The target is HypA, a hydrogenase nickel incorporation protein from Actinomycetota. Its site combines a helical face, bearing both charged and nonpolar side chains, with part of a second helix and an adjoining loop.

Target sequence: MHEAHTASDLVRTAGVVALDEGAERVVSLTVRVGSLSHIDPESLRHQIEWHAKGTVVEGARVEVETGPPFSVDEPDRHASEVVLVSVDVGS

The starting design was a 92-residue minibinder: QLPDFDEIADAALNGVDDSDGYLREFRRLGDLEDETVDALRARAAATDDPEEQRRLERLVRRVQRSAIRALRRLYRRYREVLRREREEARRQ

The binder met the target through its second and third helices. Helix 2 lay against the target's S8, D9, R12 and T13, while helix 3 reached from R12 across G15, V16 and L19 to D20. Nothing here was measured: the structures were computed, and each effect on binding was judged from how a model rated the predicted interface.

## Round 1: Y75→V

The binder's Y75, on helix 3, rested against the target's V16 and D20. For predicted binding, Y75→V was strongly detrimental, and the starting design was kept. The model could no longer place the binder with confidence. Valine probably lacked the reach of the aromatic ring, and its branched shape is also less suited to a helix.

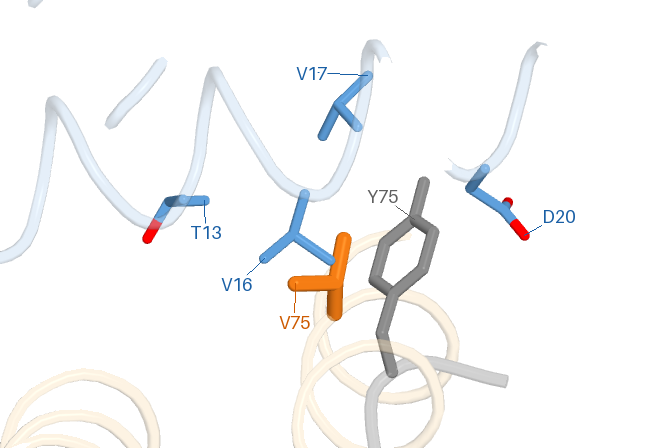
Y75→V near the target's T13, V16, V17 and D20, with the old side chain gray, the new one orange and target residues blue, as in all close-ups. In every panel, a dashed line is a polar contact in that particular model; only those that persist from model to model count as bonds in the text.

## Round 2: F26→R/R76→M

On binder helix 2, F26 lay against the target's R12 and T13; on helix 3, R76 formed a salt bridge with the target's D20. As a result of F26→R/R76→M, predicted affinity fell sharply, and both changes were dropped. No reliable complex emerged. Arginine at 26 may have been repelled by R12, and methionine could not pair with D20, but their effects could not be separated.

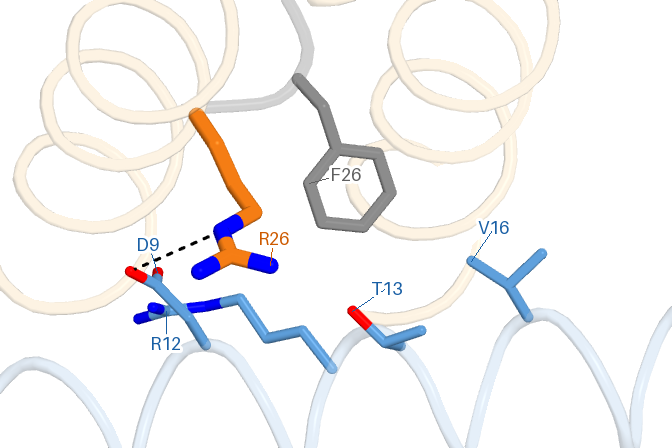
F26→R with the target's D9, R12, T13 and V16.

## Round 3: D34→N/R76→L

The binder's D34, on helix 2, hydrogen-bonded to the target's S8 and paired with R12, while R76 paired with D20. From what the model said, D34→N/R76→L likely diminished binding greatly, so neither was kept. The binding arrangement became uncertain. Each change removed a charge from a salt bridge, and either or both could have been responsible.

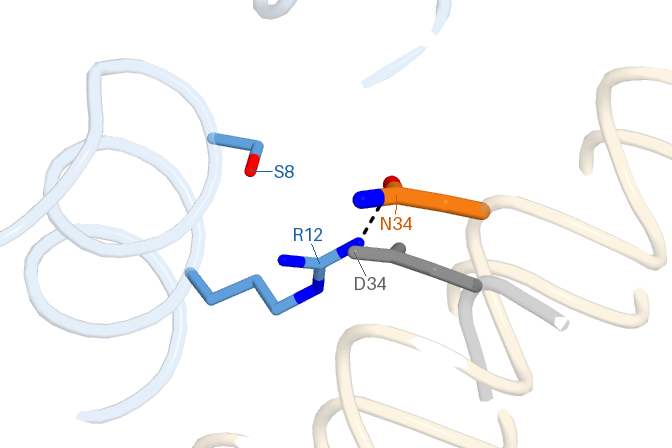
D34→N beside the target's S8 and R12.

## Round 4: D31→A/R41→Y

Both positions lay on binder helix 2, where D31 only grazed the target's H5 and R41 had no lasting partner. For predicted binding, D31→A/R41→Y was beneficial, and this became the best design so far. A31 made no consistent contact, but Y41 settled against the target's W50, and the binder's R61 gained contact with G54 in the target's loop. Aromatic packing plausibly extended the interface, though this round alone could not divide the credit.

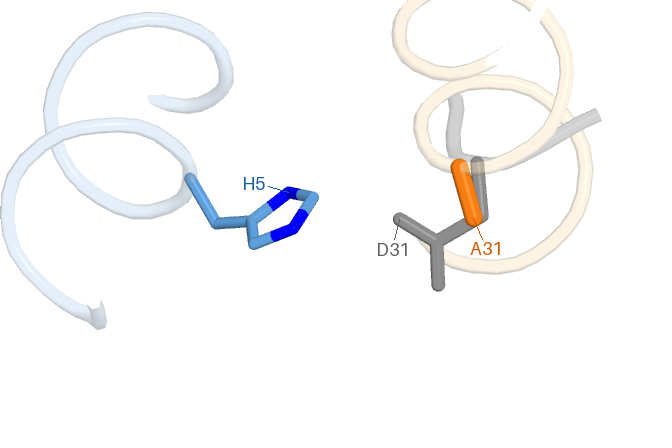
D31→A near the target's H5.

## Round 5: R27→D/R72→F

The binder's R27, on helix 2, now only brushed the target's D9. R72, on helix 3, lay against L19 and D20 and formed a salt bridge with the latter. With R27→D/R72→F, predicted affinity held, and the pair was not adopted. D27 put a like charge near D9, while F72 kept the packing without the bridge. The binder's F26 and R76 lost contacts, but gains at E33, R65 and I68 may have compensated.

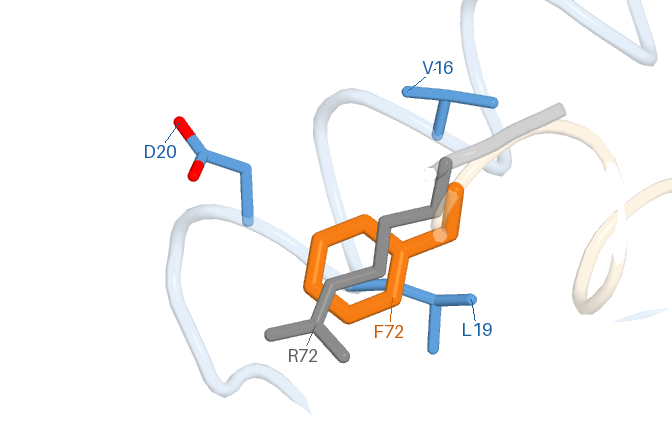
R72→F with the target's V16, L19 and D20.

## Round 6: E25→Y

The binder's E25, on helix 2, had no regular contact with the target. From what the model said, E25→Y likely weakened binding severely, and it was discarded. Y25 found no partner either. Elsewhere, F26 left the target's R12 and T13, R72 lost its bridge to D20, and helix 3 gained contacts around the loop. Similar shifts had been tolerated in round 5, so the contacts did not explain this drop.

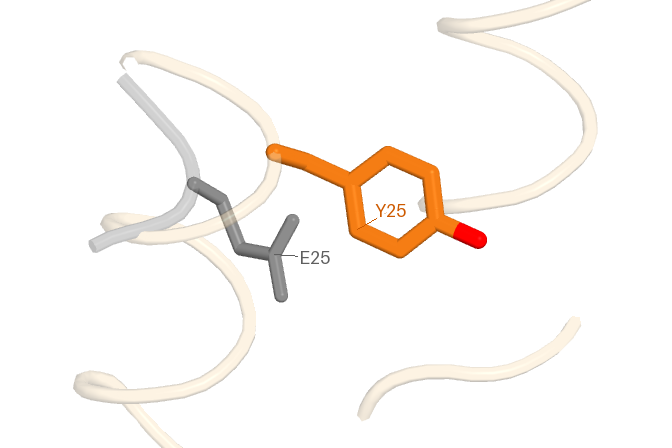
E25→Y, with no target residue close enough to be drawn.

## Round 7: G30→D

The binder's G30, on helix 2, made glancing contact with the target's R12. For predicted binding, G30→D was highly detrimental and was not kept. The model found no convincing way to dock the variant. Although aspartate can pair with arginine, there was probably too little room where glycine had let the helices approach, and the target's acidic D9 was also nearby.

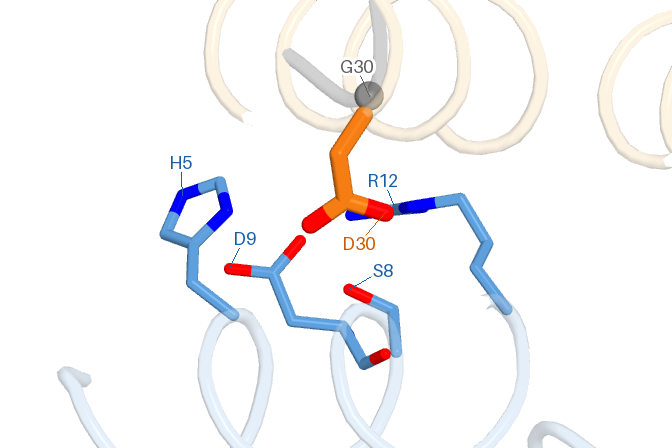
G30→D laid onto the earlier design's pose, with the target's H5, S8, D9 and R12.

## Round 8: I68→L

The binder's I68, on helix 3, covered the target's G15, V16 and L19. After I68→L, computed affinity stayed about the same, and isoleucine was retained. Leucine touched the same residues, suggesting that this nonpolar patch accepted either branching pattern in a side chain of this size.

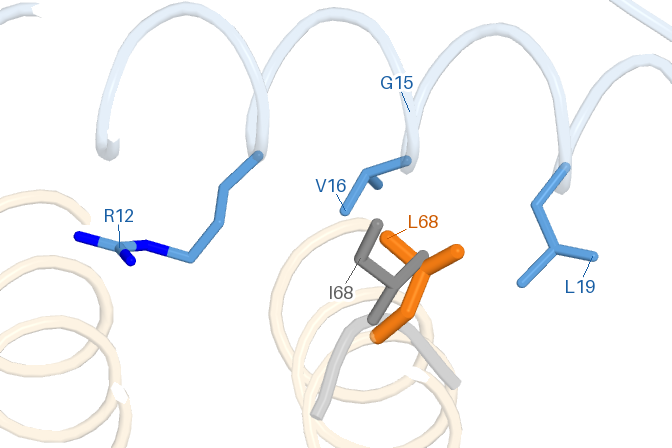
I68→L with the target's R12, G15, V16 and L19.

## Round 9: Y41→F/I68→M

The binder's Y41 leaned on the target's W50, and I68 on G15, V16 and L19. From what the model said, Y41→F/I68→M likely reduced binding by a large margin, and both were set aside. M68 kept the same partners, but F41 no longer stayed on W50, and contacts shifted at the binder's F26, R61, R72 and Y75. Losing the W50 contact may have mattered, though methionine's greater flexibility could also have contributed.

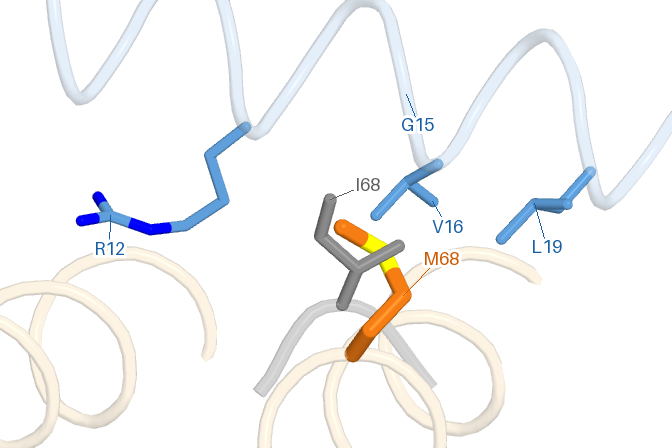
I68→M with the target's R12, G15, V16 and L19.

## Round 10: F26→W

The binder's F26 sat against the target's R12 and T13. For predicted binding, F26→W was beneficial, and it was carried forward. W26 kept those contacts, reached V16 and hydrogen-bonded to D9. Tryptophan probably suited this mixed surface because it offers both a broader ring system and an NH donor. Elsewhere, the binder's E33 gained packing on R12, D38 hydrogen-bonded to H5, and Q64 to the backbone of H51.

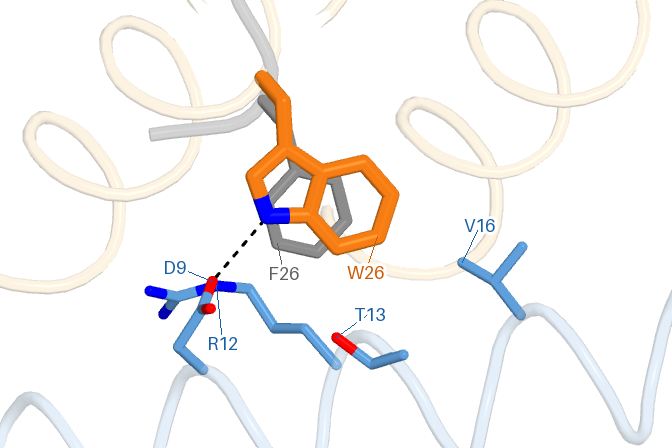
F26→W with the target's D9, R12, T13 and V16.

## Round 11: E33→I/Y41→F

The binder's E33, on helix 2, lay along the target's R12 and formed a salt bridge with it, while Y41 touched W50. As a result of E33→I/Y41→F, predicted affinity decreased, and neither was adopted. I33 preserved the packing but not the charge pairing, and F41 scarcely reached W50. The binder's Q64 and R65 also lost hydrogen bonds to the target's backbone. Either change could have been at fault, though phenylalanine had now held W50 poorly twice.

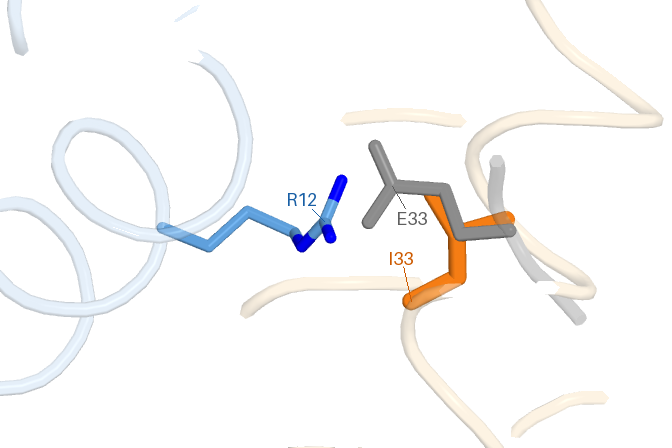
E33→I beside the target's R12.

## Round 12: D34→P

The binder's D34 touched the target's H5, hydrogen-bonded to S8 and paired with R12. From what the model said, D34→P likely diminished binding drastically, and aspartate stayed. No dependable placement remained. Proline removed the polar side chain and probably also distorted helix 2, since it lacks a backbone NH, so the result could not be attributed to charge alone.

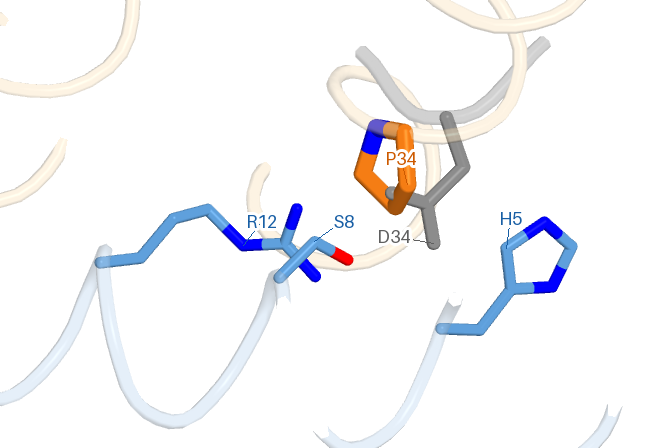
D34→P laid onto the earlier design's pose, with the target's H5, S8 and R12.

## Round 13: Y41→R

The binder's Y41 packed against the target's W50, and this change restored the starting residue. For predicted binding, Y41→R was detrimental, so tyrosine remained. Arginine still touched W50, but its flexible chain may have made a poorer partner than a rigid ring. Because A31 was left in place, this comparison supported a contribution from tyrosine itself to the gain in round 4.

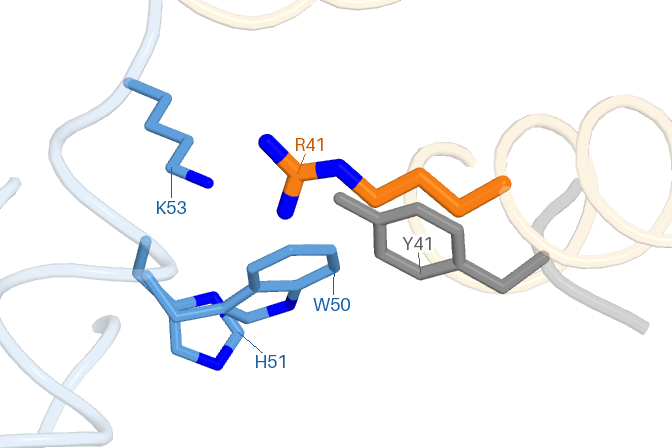
Y41→R with the target's W50, H51 and K53.

## Round 14: Q64→R

The binder's Q64, on helix 3, hydrogen-bonded to the backbone of the target's H51 and touched T55. As a result of Q64→R, predicted affinity increased, giving a new best design so far. R64 bonded to the backbone of W50, H51 and K53 while packing against H51 and T55. Its long side chain, rich in donors, probably suited the carbonyls exposed where the target's helix ended. The binder's R61 also traded contact with K53 for a salt bridge to E58, while D34 and D38 let go of H5.

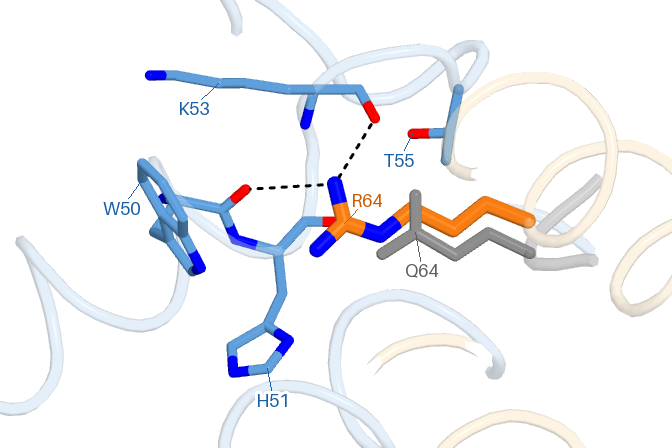
Q64→R with the target's W50, H51, K53 and T55.

## Round 15: R61→E/R65→K

On binder helix 3, R61 touched the target's G54 and paired with E58, and R65 hydrogen-bonded to the G54 backbone. From what the model said, R61→E/R65→K likely had no real effect on binding, and both arginines stayed. E61 and K65 each rested on G54, without the salt bridge or hydrogen bond. Those interactions may have been worth little at an edge where water could compete for them.

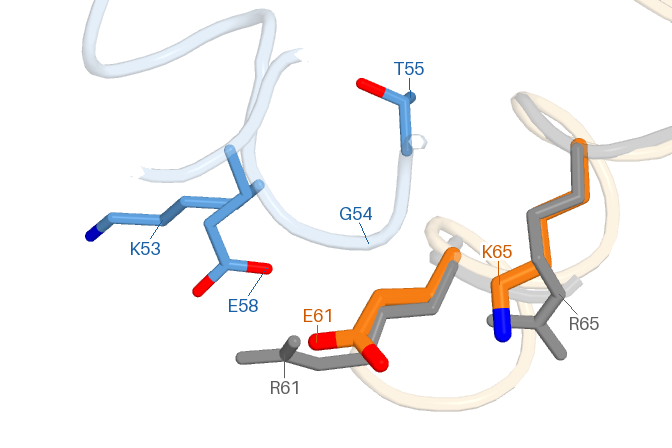
R61→E/R65→K with the target's K53, G54, T55 and E58.

## Round 16: R61→N/R72→T

The binder's R61 touched the target's G54 and paired with E58; R72 lay across V16, L19 and D20 and paired with D20. For predicted binding, R61→N/R72→T was neutral and was not carried forward. N61 kept only G54 and T72 only L19, while the binder's D34 regained H5 and R76 bonded to the L19 backbone. With R76 and R79 also available to D20, the bridge from R72 was perhaps redundant.

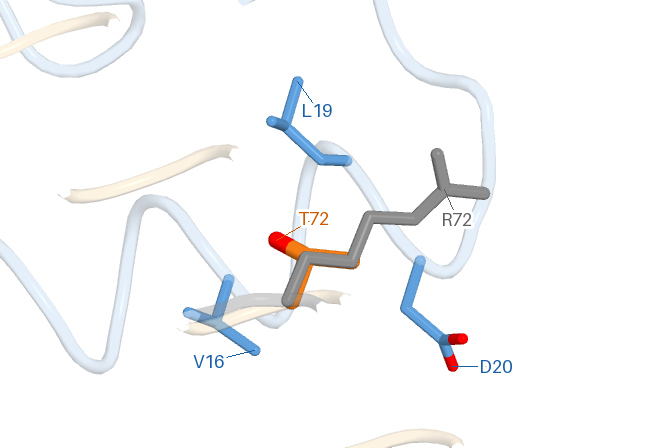
R72→T with the target's V16, L19 and D20.

## Round 17: R64→F

The binder's R64 bonded to the target's backbone at W50, H51 and K53 and packed against H51 and T55. With R64→F, predicted affinity decreased, and arginine was kept. F64 retained only the packing on H51. The binder's R61 and R72 lost their salt bridges, and new helix 2 contacts with H5 and W50 did not make up the difference. Phenylalanine cannot donate hydrogen bonds, which supported the idea that backbone bonding was what made arginine useful here.

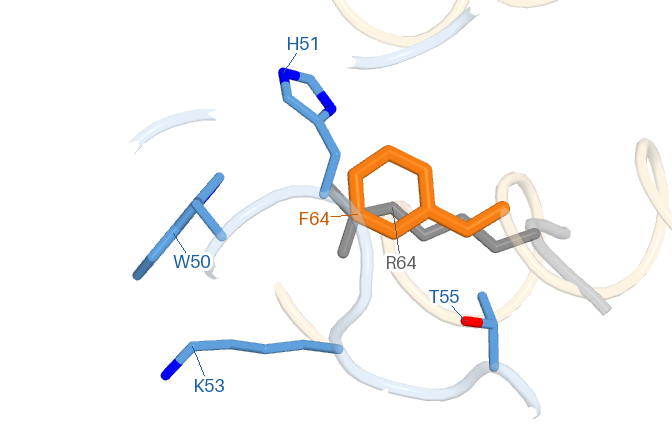
R64→F with the target's W50, H51, K53 and T55.

## Round 18: R61→Y

The binder's R61 again began in contact with the target's G54 and paired with E58. From what the model said, R61→Y likely left binding unchanged, and it was not adopted. Y61 lay against K53 and G54 without the salt bridge. Glutamate, asparagine and tyrosine had all been tolerated here, suggesting that the pairing with E58 contributed little.

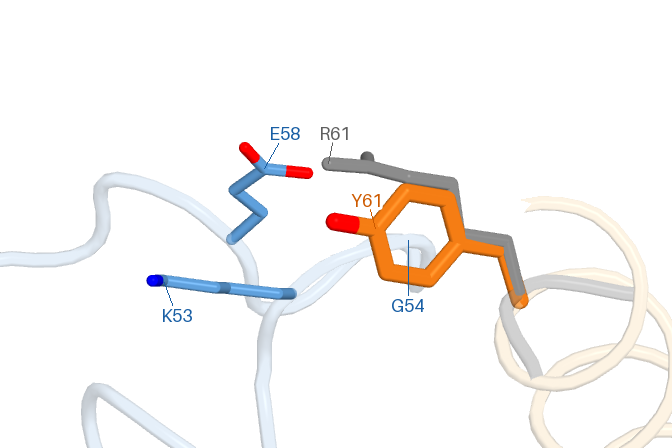
R61→Y with the target's K53, G54 and E58.

## What the target wants from a binder

The best design overall came from round 14 and carried F26→W/D31→A/R41→Y/Q64→R. Its interface was modelled with confidence, and its predicted binding was far better than that of the starting design.

Final sequence: QLPDFDEIADAALNGVDDSDGYLREWRRLGALEDETVDALYARAAATDDPEEQRRLERLVRRVRRSAIRALRRLYRRYREVLRREREEARRQ

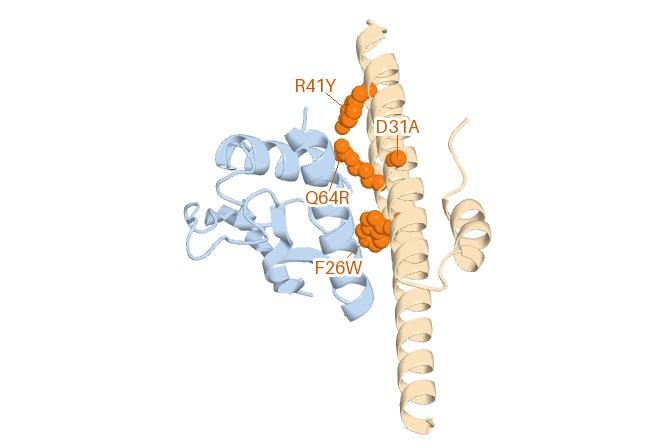
The whole final complex, with the target pale blue, the binder pale orange and side chains that differ from the start as orange spheres.

Along the target's main helical face, the predictions favored tryptophan at binder position 26, covering R12, T13 and V16 while bonding to D9. They favored keeping glycine at 30, a branched nonpolar residue at 68 and the large ring of Y75 over V16 and D20. Acidic E33 and D34 complemented the target's R12, and basic R76 and R79 complemented D20, although none of these charges was tested cleanly on its own.

Around the target's second helix and loop, the predictions favored tyrosine at binder position 41 against W50, and arginine at 64 to bond with the backbone. Positions 61, 65 and 72 appeared more permissive, since their polar interactions could be lost without a clear predicted cost.

The predictions argued against shrinking Y75 to valine, crowding position 30, putting proline at 34, or replacing the donors at 64 with a nonpolar ring. They also disfavored tyrosine at 25, a reminder that even a position with no steady target contact may not be free to change.